Antibody Fv design against a ChrR-like cupin domain-containing protein

The binder covers a patch of strands and adjoining loops on a bacterial ChrR-like cupin domain-containing protein. This surface mixes acidic and basic side chains with a leucine and a stretch of exposed backbone. All structures and binding outcomes here are predictions from a modelled interface, not measurements.

Target: MKEGWFVGDFEPTAYRTPAAEVCFKHHAKGEAWATHYHAMATEINLVVRGTMRANGQEFREGDIFVVDPGEVIAPEFLSDCELVVVKVPSLPGDKYPA

Starting Fv: VH: QVQLQESGAEVMKPGASVKISCKATGYTFTSFAIEWMKQRPGGGLEYIGEIFPNDGTTYYNEKFKGKATFTADTSSNTAYMQLSSLTSEDSAVYYCARLGKGHHYWGQGTTLTVSS VL: DIELTQSPATLSVTPGDSVSLSCRASQSIYRSLHWYQQKSHEPPRLLIKYVSQSASGIPSRFSGSGSGTDFTLSINSVETEDFGMYFCGQNYDVPTTFGGGTKLEIK

In silico complex, binder last:
Amino acid sequence: MKEGWFVGDFEPTAYRTPAAEVCFKHHAKGEAWATHYHAMATEINLVVRGTMRANGQEFREGDIFVVDPGEVIAPEFLSDCELVVVKVPSLPGDKYPA
Amino acid sequence: QVQLQESGAEVMKPGASVKISCKATGYTFTSFAIEWMKQRPGGGLEYIGEIFPNDGTTYYNEKFKGKATFTADTSSNTAYMQLSSLTSEDSAVYYCARLGKGHHYWGQGTTLTVSS
Amino acid sequence: DIELTQSPATLSVTPGDSVSLSCRASQSIYRSLHWYQQKSHEPPRLLIKYVSQSASGIPSRFSGSGSGTDFTLSINSVETEDFGMYFCGQNYDVPTTFGGGTKLEIK
């Protein structure tokens, strides 16, 4: 599975579909990702473990937040974090610097 | 290669303030937090908090709120920690660190001695 | 705050001995437990990340195990360069916390 992505319109995958892509991601404490956006996909994030911040808002274990198409996001990880990320639809490469 | 270079040792009187610097080289400064730790002689490590240089946001351990203040200057790739209202309890070695991407990089440490 | 309790405080051993160092968390921290080595007048050095993963350049005689609340650092056949302080640290939640350390010294 590429970079934790296990459902989506790509190979290798556990289940191929254009409808959605799903990954399990691990982020180490202290990482900050460059500002970016998705042009077409809606990104849905479940914080499985840890504490993070995005766009001035904190999210903790059990929290879900949605990033709309075109919405700019720059996540910061205050602890080791594990996330489930769902993008609808599956559009590999739909991630752009802002 | 990643390097964190801290400012030199300080000897201060009670009630003063001190500012310790941590200059980062060898990586994109805005991609990682700079964390600060305290280690008293013979003691363990205490996490003071961190700053994310990309937007200047901070997190402070409750124990150090009002004692420590973090800033970062992205033009010089340098993070700063100011310690205010110094007491003998502030005598320690202070480290900056950068975690993430499977690596934990630490500065060489700054020894602070607060004596009357 | 998550408390990490290390034991023993001191281990006195002869080079060639094998040892185990304990770290116990006050609540589950899953696998967000890291081990550090600190020699005199030096900053800490990461040995083991996420319980059991060796950091870059760490000799294979160092290994980690455990989960949840109970964690162990093992050193097979201690070498003279291994003497110093060992800390566990957790990055599961803020504030980050560290154990009090175990001193590994020559018998």
């Amino acid at each position: 599975m590429k970079e934790g992505w296990f459902v989506g319109d790509f190979e290798p995958t556990a289940y191929r579909t254009p409808a959605a892509e799903v990954c399990f991601k691990h982020h180490a404490k202290g990482e900050a990702w460059a500002t970016h956006y998705h042009a077409m996909a809606t990104e849905i994030n479940l914080v499985v473990r840890g504490t993070m911040r995005a766009n001035g808002q904190e999210f903790r274990e059990g929290d879900i937040f949605v990033v709309d198409p075109g919405e700019v996001i720059a996540p910061e990880f205050l602890s080791d974090c594990e996330l489930v990320v769902v993008k609808v639809p599956s559009l590999p490469g739909d991630k752009y610097p802002a | 290669q990643v390097q964190l270079q801290e400012s030199g040792a300080e000897v201060m009187k009670p009630g003063a303030s001190v500012k310790i610097s941590c200059k980062a080289t060898g990586y994109t400064f805005t991609s990682f937090a700079i964390e600060w730790m305290k280690q008293r002689p013979g003691g363990g490590l205490e996490y003071i908090g961190e700053i994310f240089p990309n937007d200047g946001t901070t997190y402070y351990n409750e124990k150090f709120k009002g004692k420590a203040t973090f800033t970062a200057d992205t033009s010089s790739n340098t993070a700063y920690m100011q310690l205010s209202s110094l007491t003998s309890e502030d005598s320690a070695v202070y480290y900056c660190a950068r975690l993430g991407k499977g690596h934990h990089y630490w500065g060489q440490g700054t020894t602070l001695t607060v004596s009357s | 705050d998550i408390e990490l309790t290390q034991s023993p405080a001191t281990l006195s051993v002869t080079p060639g001995d094998s040892v185990s160092l304990s770290c116990r968390a006050s609540q589950s921290i899953y696998r967000s437990l890291h081990w550090y080595q600190q020699k005199s007048h030096e900053p800490p050095r990461l040995l083991i990340k996420y319980v059991s993963q060796s950091a870059s350049g760490i000799p294979s005689r160092f290994s980690g195990s455990g989960s949840g609340t109970d964690f162990t650092l093992s050193i097979n056949s201690v070498e003279t360069e291994d003497f110093g302080m060992y800390f566990c640290g957790q990055n599961y939640d803020v504030p980050t916390t560290f154990g009090g350390g175990t001193k590994l010294e020559i018998k």

Numbering runs sequentially along each chain, not by an antibody scheme. Binder residues are labelled heavy or light.

1. Heavy A33T enlarges a CDR-H1 alanine that rests against target G30 and shares a backbone hydrogen bond with it. Our calculations indicate that the substitution strongly disfavors complex formation. The mutant cannot be placed reliably on the target, so its contacts are unknown. A branched side chain may not fit where the backbones approach so closely.

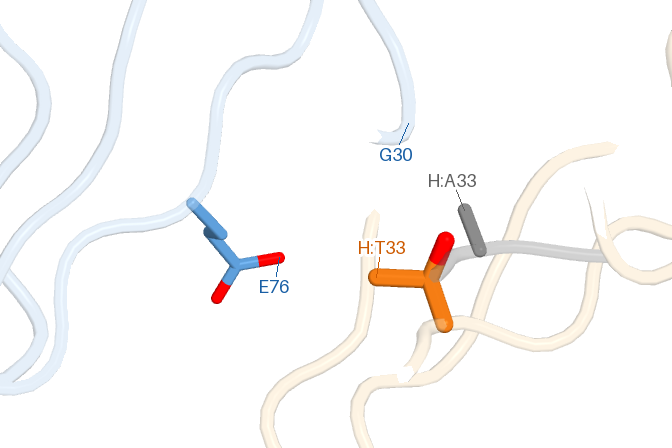
Heavy A33T near target G30 and E76, with the old side chain in gray, the new one in orange and target residues in blue. In every panel, a dashed line is a polar contact in that particular model; a bond that most other predictions lack is treated as absent in the text.

2. Light Y50N replaces a CDR-L2 tyrosine lying against target H26 and D80. It is expected to weaken the complex, so the starting design stays. The asparagine only grazes target D80, and the backbone of heavy T58 loses its hydrogen bond to target R53. The shorter side chain probably cannot cover the surface that the ring does.

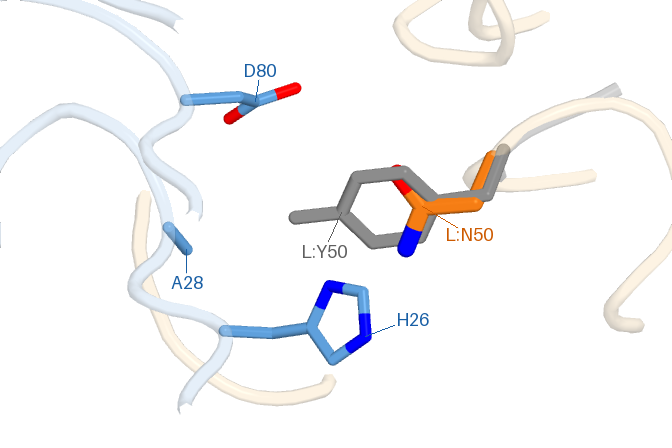
Light Y50N with target H26, A28 and D80.

3. Heavy S31E, heavy K101E and light N91H change residues whose backbones hydrogen-bond to target A32, E31 and D80, respectively; light N91 also touches target K29. The combination is predicted to enhance affinity and becomes the best design so far. Heavy E31 and light H91 keep the old contacts, heavy E101 trades its bond for a place near the like-charged target E31, and heavy L99 settles against target K29. Closer packing and a more negative surface around that lysine may help, but no single substitution can be credited.

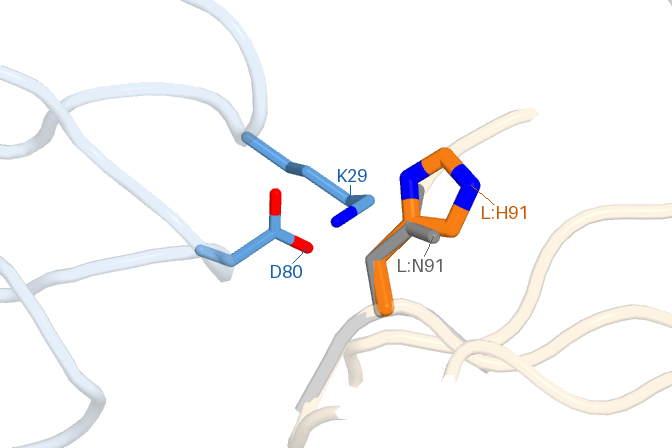
Light N91H beside target K29 and D80.

4. This mutant combines heavy E31D, F52D and G100S. Heavy E31 bonds to the backbone of target A32, heavy F52 lies across target G30, A32, E76 and L78, and heavy G100 skims target A28 and K29. If these substitutions were made, binding would probably be compromised. Heavy D52 meets target W33 and sits near the acidic target E76, the other new residues make only faint contact, and the CDR-H1 backbone bonds disappear. Putting a carboxylate in place of a well-packed ring is a plausible cause, though it is not isolated.

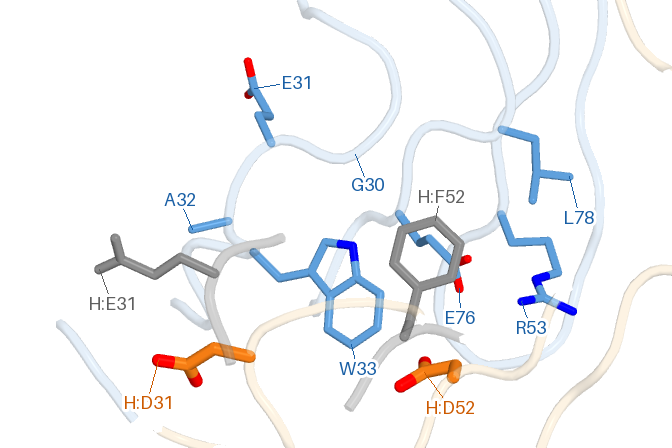
Heavy F52D and E31D with target G30, A32, W33, E76 and L78.

5. Heavy N54S shortens a CDR-H2 residue that hydrogen-bonds to target E76. With it, the binder is predicted to rank alongside the best design so far, which is retained. Serine makes the same bond, while heavy T57 shifts from target R53 to a bond with target E76. Either small polar side chain appears to serve.

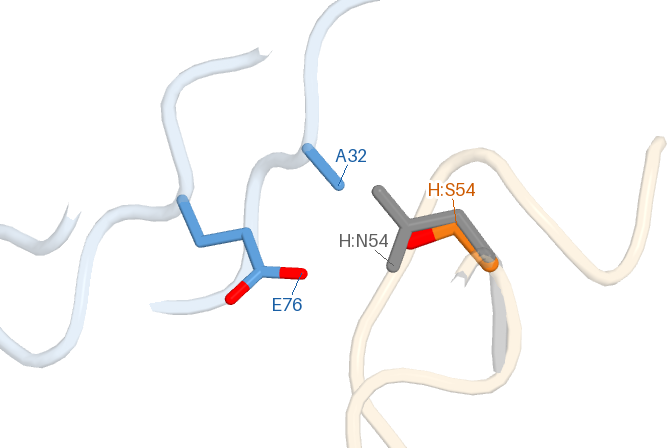
Heavy N54S near target A32 and E76.

6. Heavy E50I, heavy F52I and light Y50K replace, in turn, a salt-bridge partner of target K29, the ring spanning target G30, A32, E76 and L78, and the ring against target H26. Calculations indicate that the set strongly disfavors complex formation. No dependable bound arrangement emerges. Losing a charge pair together with aromatic packing on both chains may remove too much support.

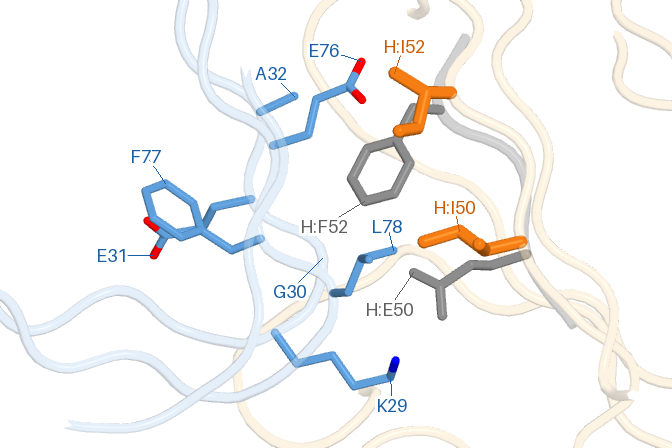
Heavy F52I and E50I, overlaid on the earlier design's pose, with target K29, G30, A32, E76 and L78.

7. Heavy L99D puts an acid in place of a CDR-H3 leucine that leans on target K29. It is expected to leave the strength of the complex about unchanged and is not kept. The aspartate forms a salt bridge with target K29 and touches target G30, while heavy F52 loses contact with target A32. The cost of stripping water from the carboxylate may cancel the new attraction.

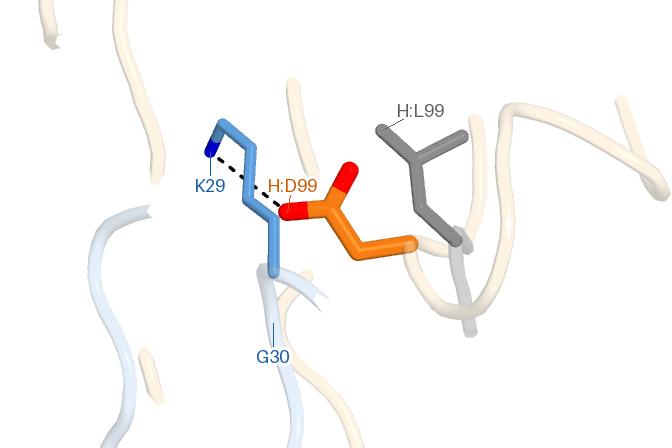
Heavy L99D with target K29 and G30.

8. Heavy D55G, T57V and Y59D all lie in CDR-H2, where the aspartate sits near target E76, the threonine contacts target R53 and the tyrosine brushes target L78. The mutant is predicted to be affinity-neutral and is set aside. Heavy G55 has no lasting contact, heavy V57 still meets target R53, and heavy D59 approaches target E58. One repulsion between acids may simply be exchanged for another.

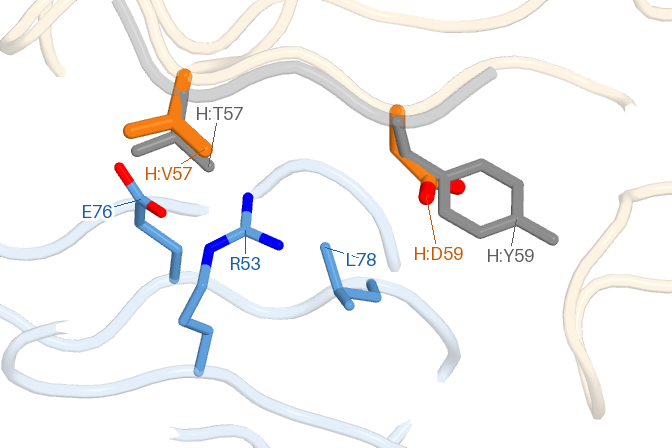
Heavy T57V and Y59D with target R53, E76 and L78.

9. Heavy E31F, T57W and L99Y put aromatics at positions that contact the backbone of target A32, target R53 and target K29, respectively. If they were adopted, predicted binding would stay much the same, and the best design so far stands. Heavy F31 keeps the backbone bond, heavy W57 extends to target E58 and L78, and heavy Y99 moves to target A28. Hydrogen bonds to target E76 and E61 are lost elsewhere, perhaps offsetting the added packing.

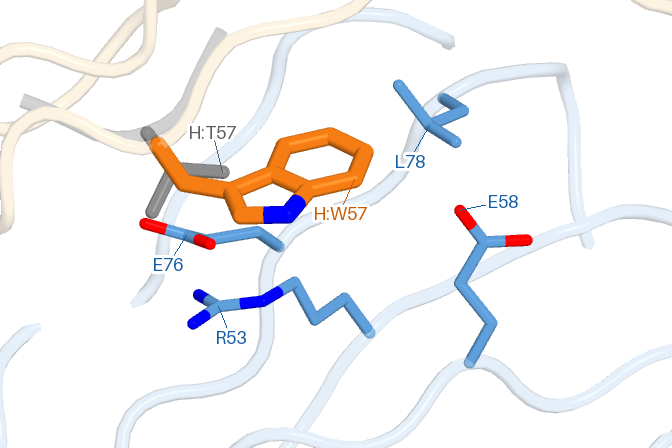
Heavy T57W among target R53, E58, E76 and L78.

10. Heavy F52I, heavy D55T and light Y50F alter the broadly packed CDR-H2 ring, the acid near target E76 and the tyrosine against target H26. With these, the binder is predicted to rank far below the best design so far. Heavy I52 keeps target A32 and E76 but misses G30 and L78, heavy T55 bonds to target E76 as heavy N54 lets go, and light F50 rests on target D80. The smaller footprint at heavy 52, the missing hydroxyl at light 50, or both could be responsible.

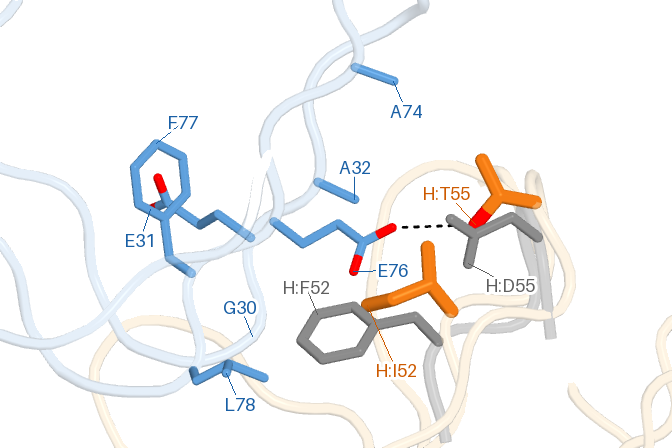
Heavy F52I and D55T with target G30, A32, E76 and L78.

11. Heavy E31D, on its own, shortens the acid whose backbone pairs with target A32. Our calculations indicate that it is neutral toward complex formation, and glutamate stays. The backbone bond persists, as with serine and phenylalanine, so the side chain seems to matter little. This suggests that the other substitutions in mutant 4 caused its decline.

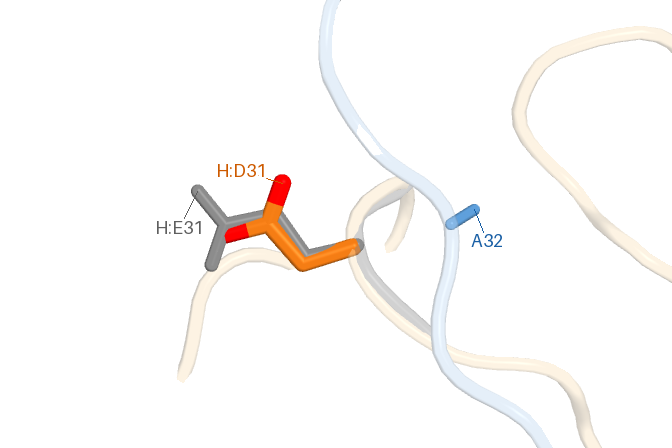
Heavy E31D beside target A32.

12. Heavy T57N comes with light Y92G and T96I in CDR-L3. Heavy T57 touches target R53; light Y92 lies on target R49 and hydrogen-bonds to target E61 and S79; light T96 hydrogen-bonds to target K29. The set is expected to strengthen the complex and is carried forward. Heavy N57 bonds to target E76, light I96 packs against target K29, and light G92 only skims the surface. Light V94 also reaches target T51, and light Y50 bonds to target D80. Glycine may let the loop settle while isoleucine suits the lysine's aliphatic stem, but their contributions cannot be separated.

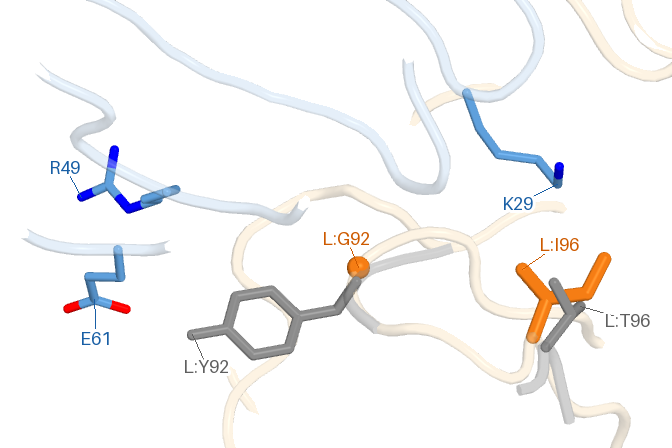
Light Y92G and T96I with target K29, R49 and E61.

13. Heavy F52W, heavy L99V and light Y50L change the ring over target G30, A32, E76 and L78, a leucine now just brushing target K29, and the tyrosine bonded to target D80. The mutant is predicted to reduce affinity sharply. Heavy W52 adds target E31 and F77 to its contacts and heavy V99 meets target K29, but light L50 loses the hydrogen bond and scarcely reaches target D80. As in mutant 2, losing the tyrosine probably hurts, and the bulky tryptophan may also fit poorly.

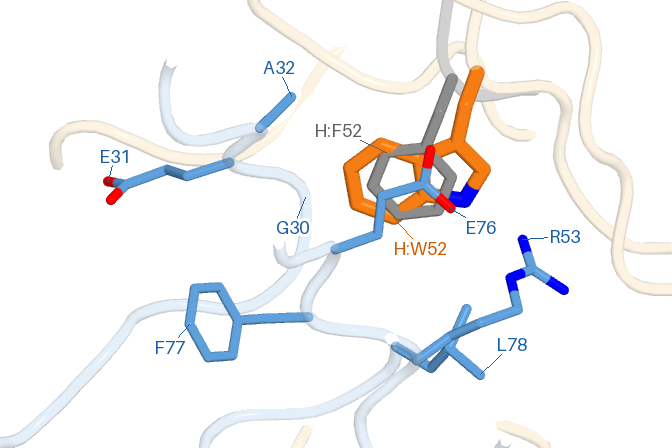
Heavy F52W with target G30, E31, A32, E76, F77 and L78.

14. Heavy D55P removes the acid lying close to target E76. If it were made, modelled binding would be essentially untouched, so aspartate remains. Proline makes only glancing contact with target E76, which heavy N57 now packs against. The repulsion removed is presumably mild.

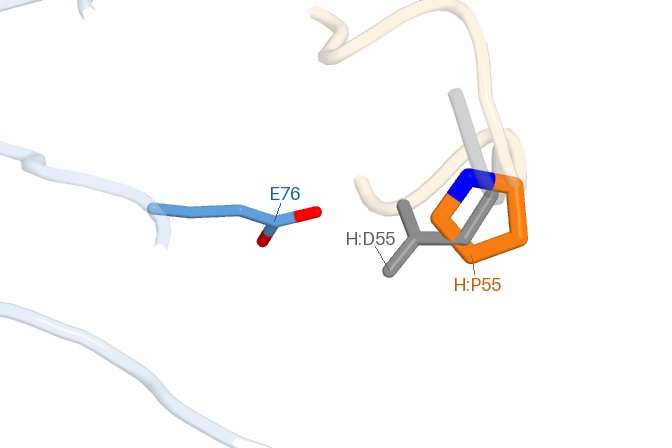
Heavy D55P near target E76.

15. Light P95Q replaces a CDR-L3 proline that has no persistent contact with the target. With it, the binder is predicted to rank above the best design so far and takes its place. Glutamine makes no lasting contact either, but hydrogen bonds appear from the light V94 backbone to target K29, light H34 to target D80, and heavy E101 to target H26. Heavy E35 loses its salt bridge to target K29, and heavy T58 its bond to target R53. The benefit seems indirect, perhaps because removing proline lets the loop rearrange.

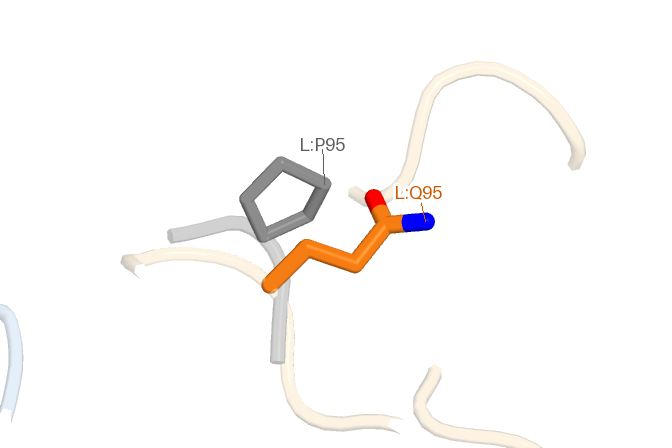
Light P95Q, with no target residue close enough to draw.

16. Heavy D55P is tried in this new background, where the aspartate forms a salt bridge with target R53 while still lying near target E76. Calculations indicate that it is neutral toward complex formation, and it is not kept. The bridge goes, proline grazes target E76, and heavy N57 and Y59 gain contacts with that glutamate. These gains and the relief of repulsion may balance the lost attraction.

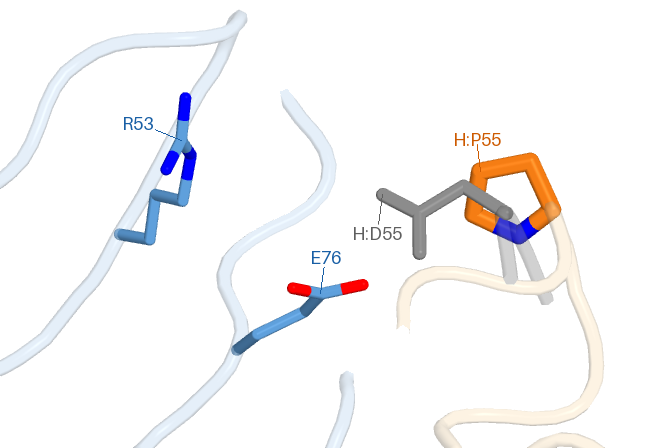
Heavy D55P with target R53 and E76.

The best design overall is mutant 15, which carries heavy S31E, T57N and K101E with light N91H, Y92G, P95Q and T96I. It is predicted to bind far better than the start, and its interface is modelled with confidence.

Final Fv: VH: QVQLQESGAEVMKPGASVKISCKATGYTFTEFAIEWMKQRPGGGLEYIGEIFPNDGNTYYNEKFKGKATFTADTSSNTAYMQLSSLTSEDSAVYYCARLGEGHHYWGQGTTLTVSS VL: DIELTQSPATLSVTPGDSVSLSCRASQSIYRSLHWYQQKSHEPPRLLIKYVSQSASGIPSRFSGSGSGTDFTLSINSVETEDFGMYFCGQHGDVQITFGGGTKLEIK

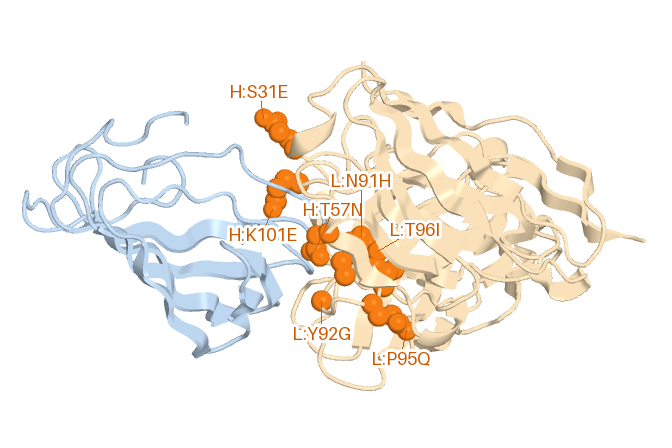
The final complex, with the target in pale blue, the binder in pale orange and side chains that differ from the start as orange spheres.

The predictions favor a binder that surrounds target K29 and D80. Target K29 takes an acid at heavy 50 and packing from heavy L99, light H91 and light I96, while target D80 takes hydrogen bonds from light S32, light H34 and the backbone of light 91. A small residue at heavy 33 suits the backbone pairing with target G30. Tyrosine is preferred at light 50, beside target H26 and D80. Phenylalanine appears preferred at heavy 52, spanning target G30 and L78, although its replacements are tested only in combinations. In CDR-L3, glutamine is favored over proline at light 95, in a loop that already holds light G92 and I96.

The models argue against branching at heavy 33 and against replacing the rings at heavy 52 and light 50. Heavy 31, 54, 55, 57 and 99 tolerate change, but an extra salt bridge or a larger side chain among them does not necessarily improve predicted binding.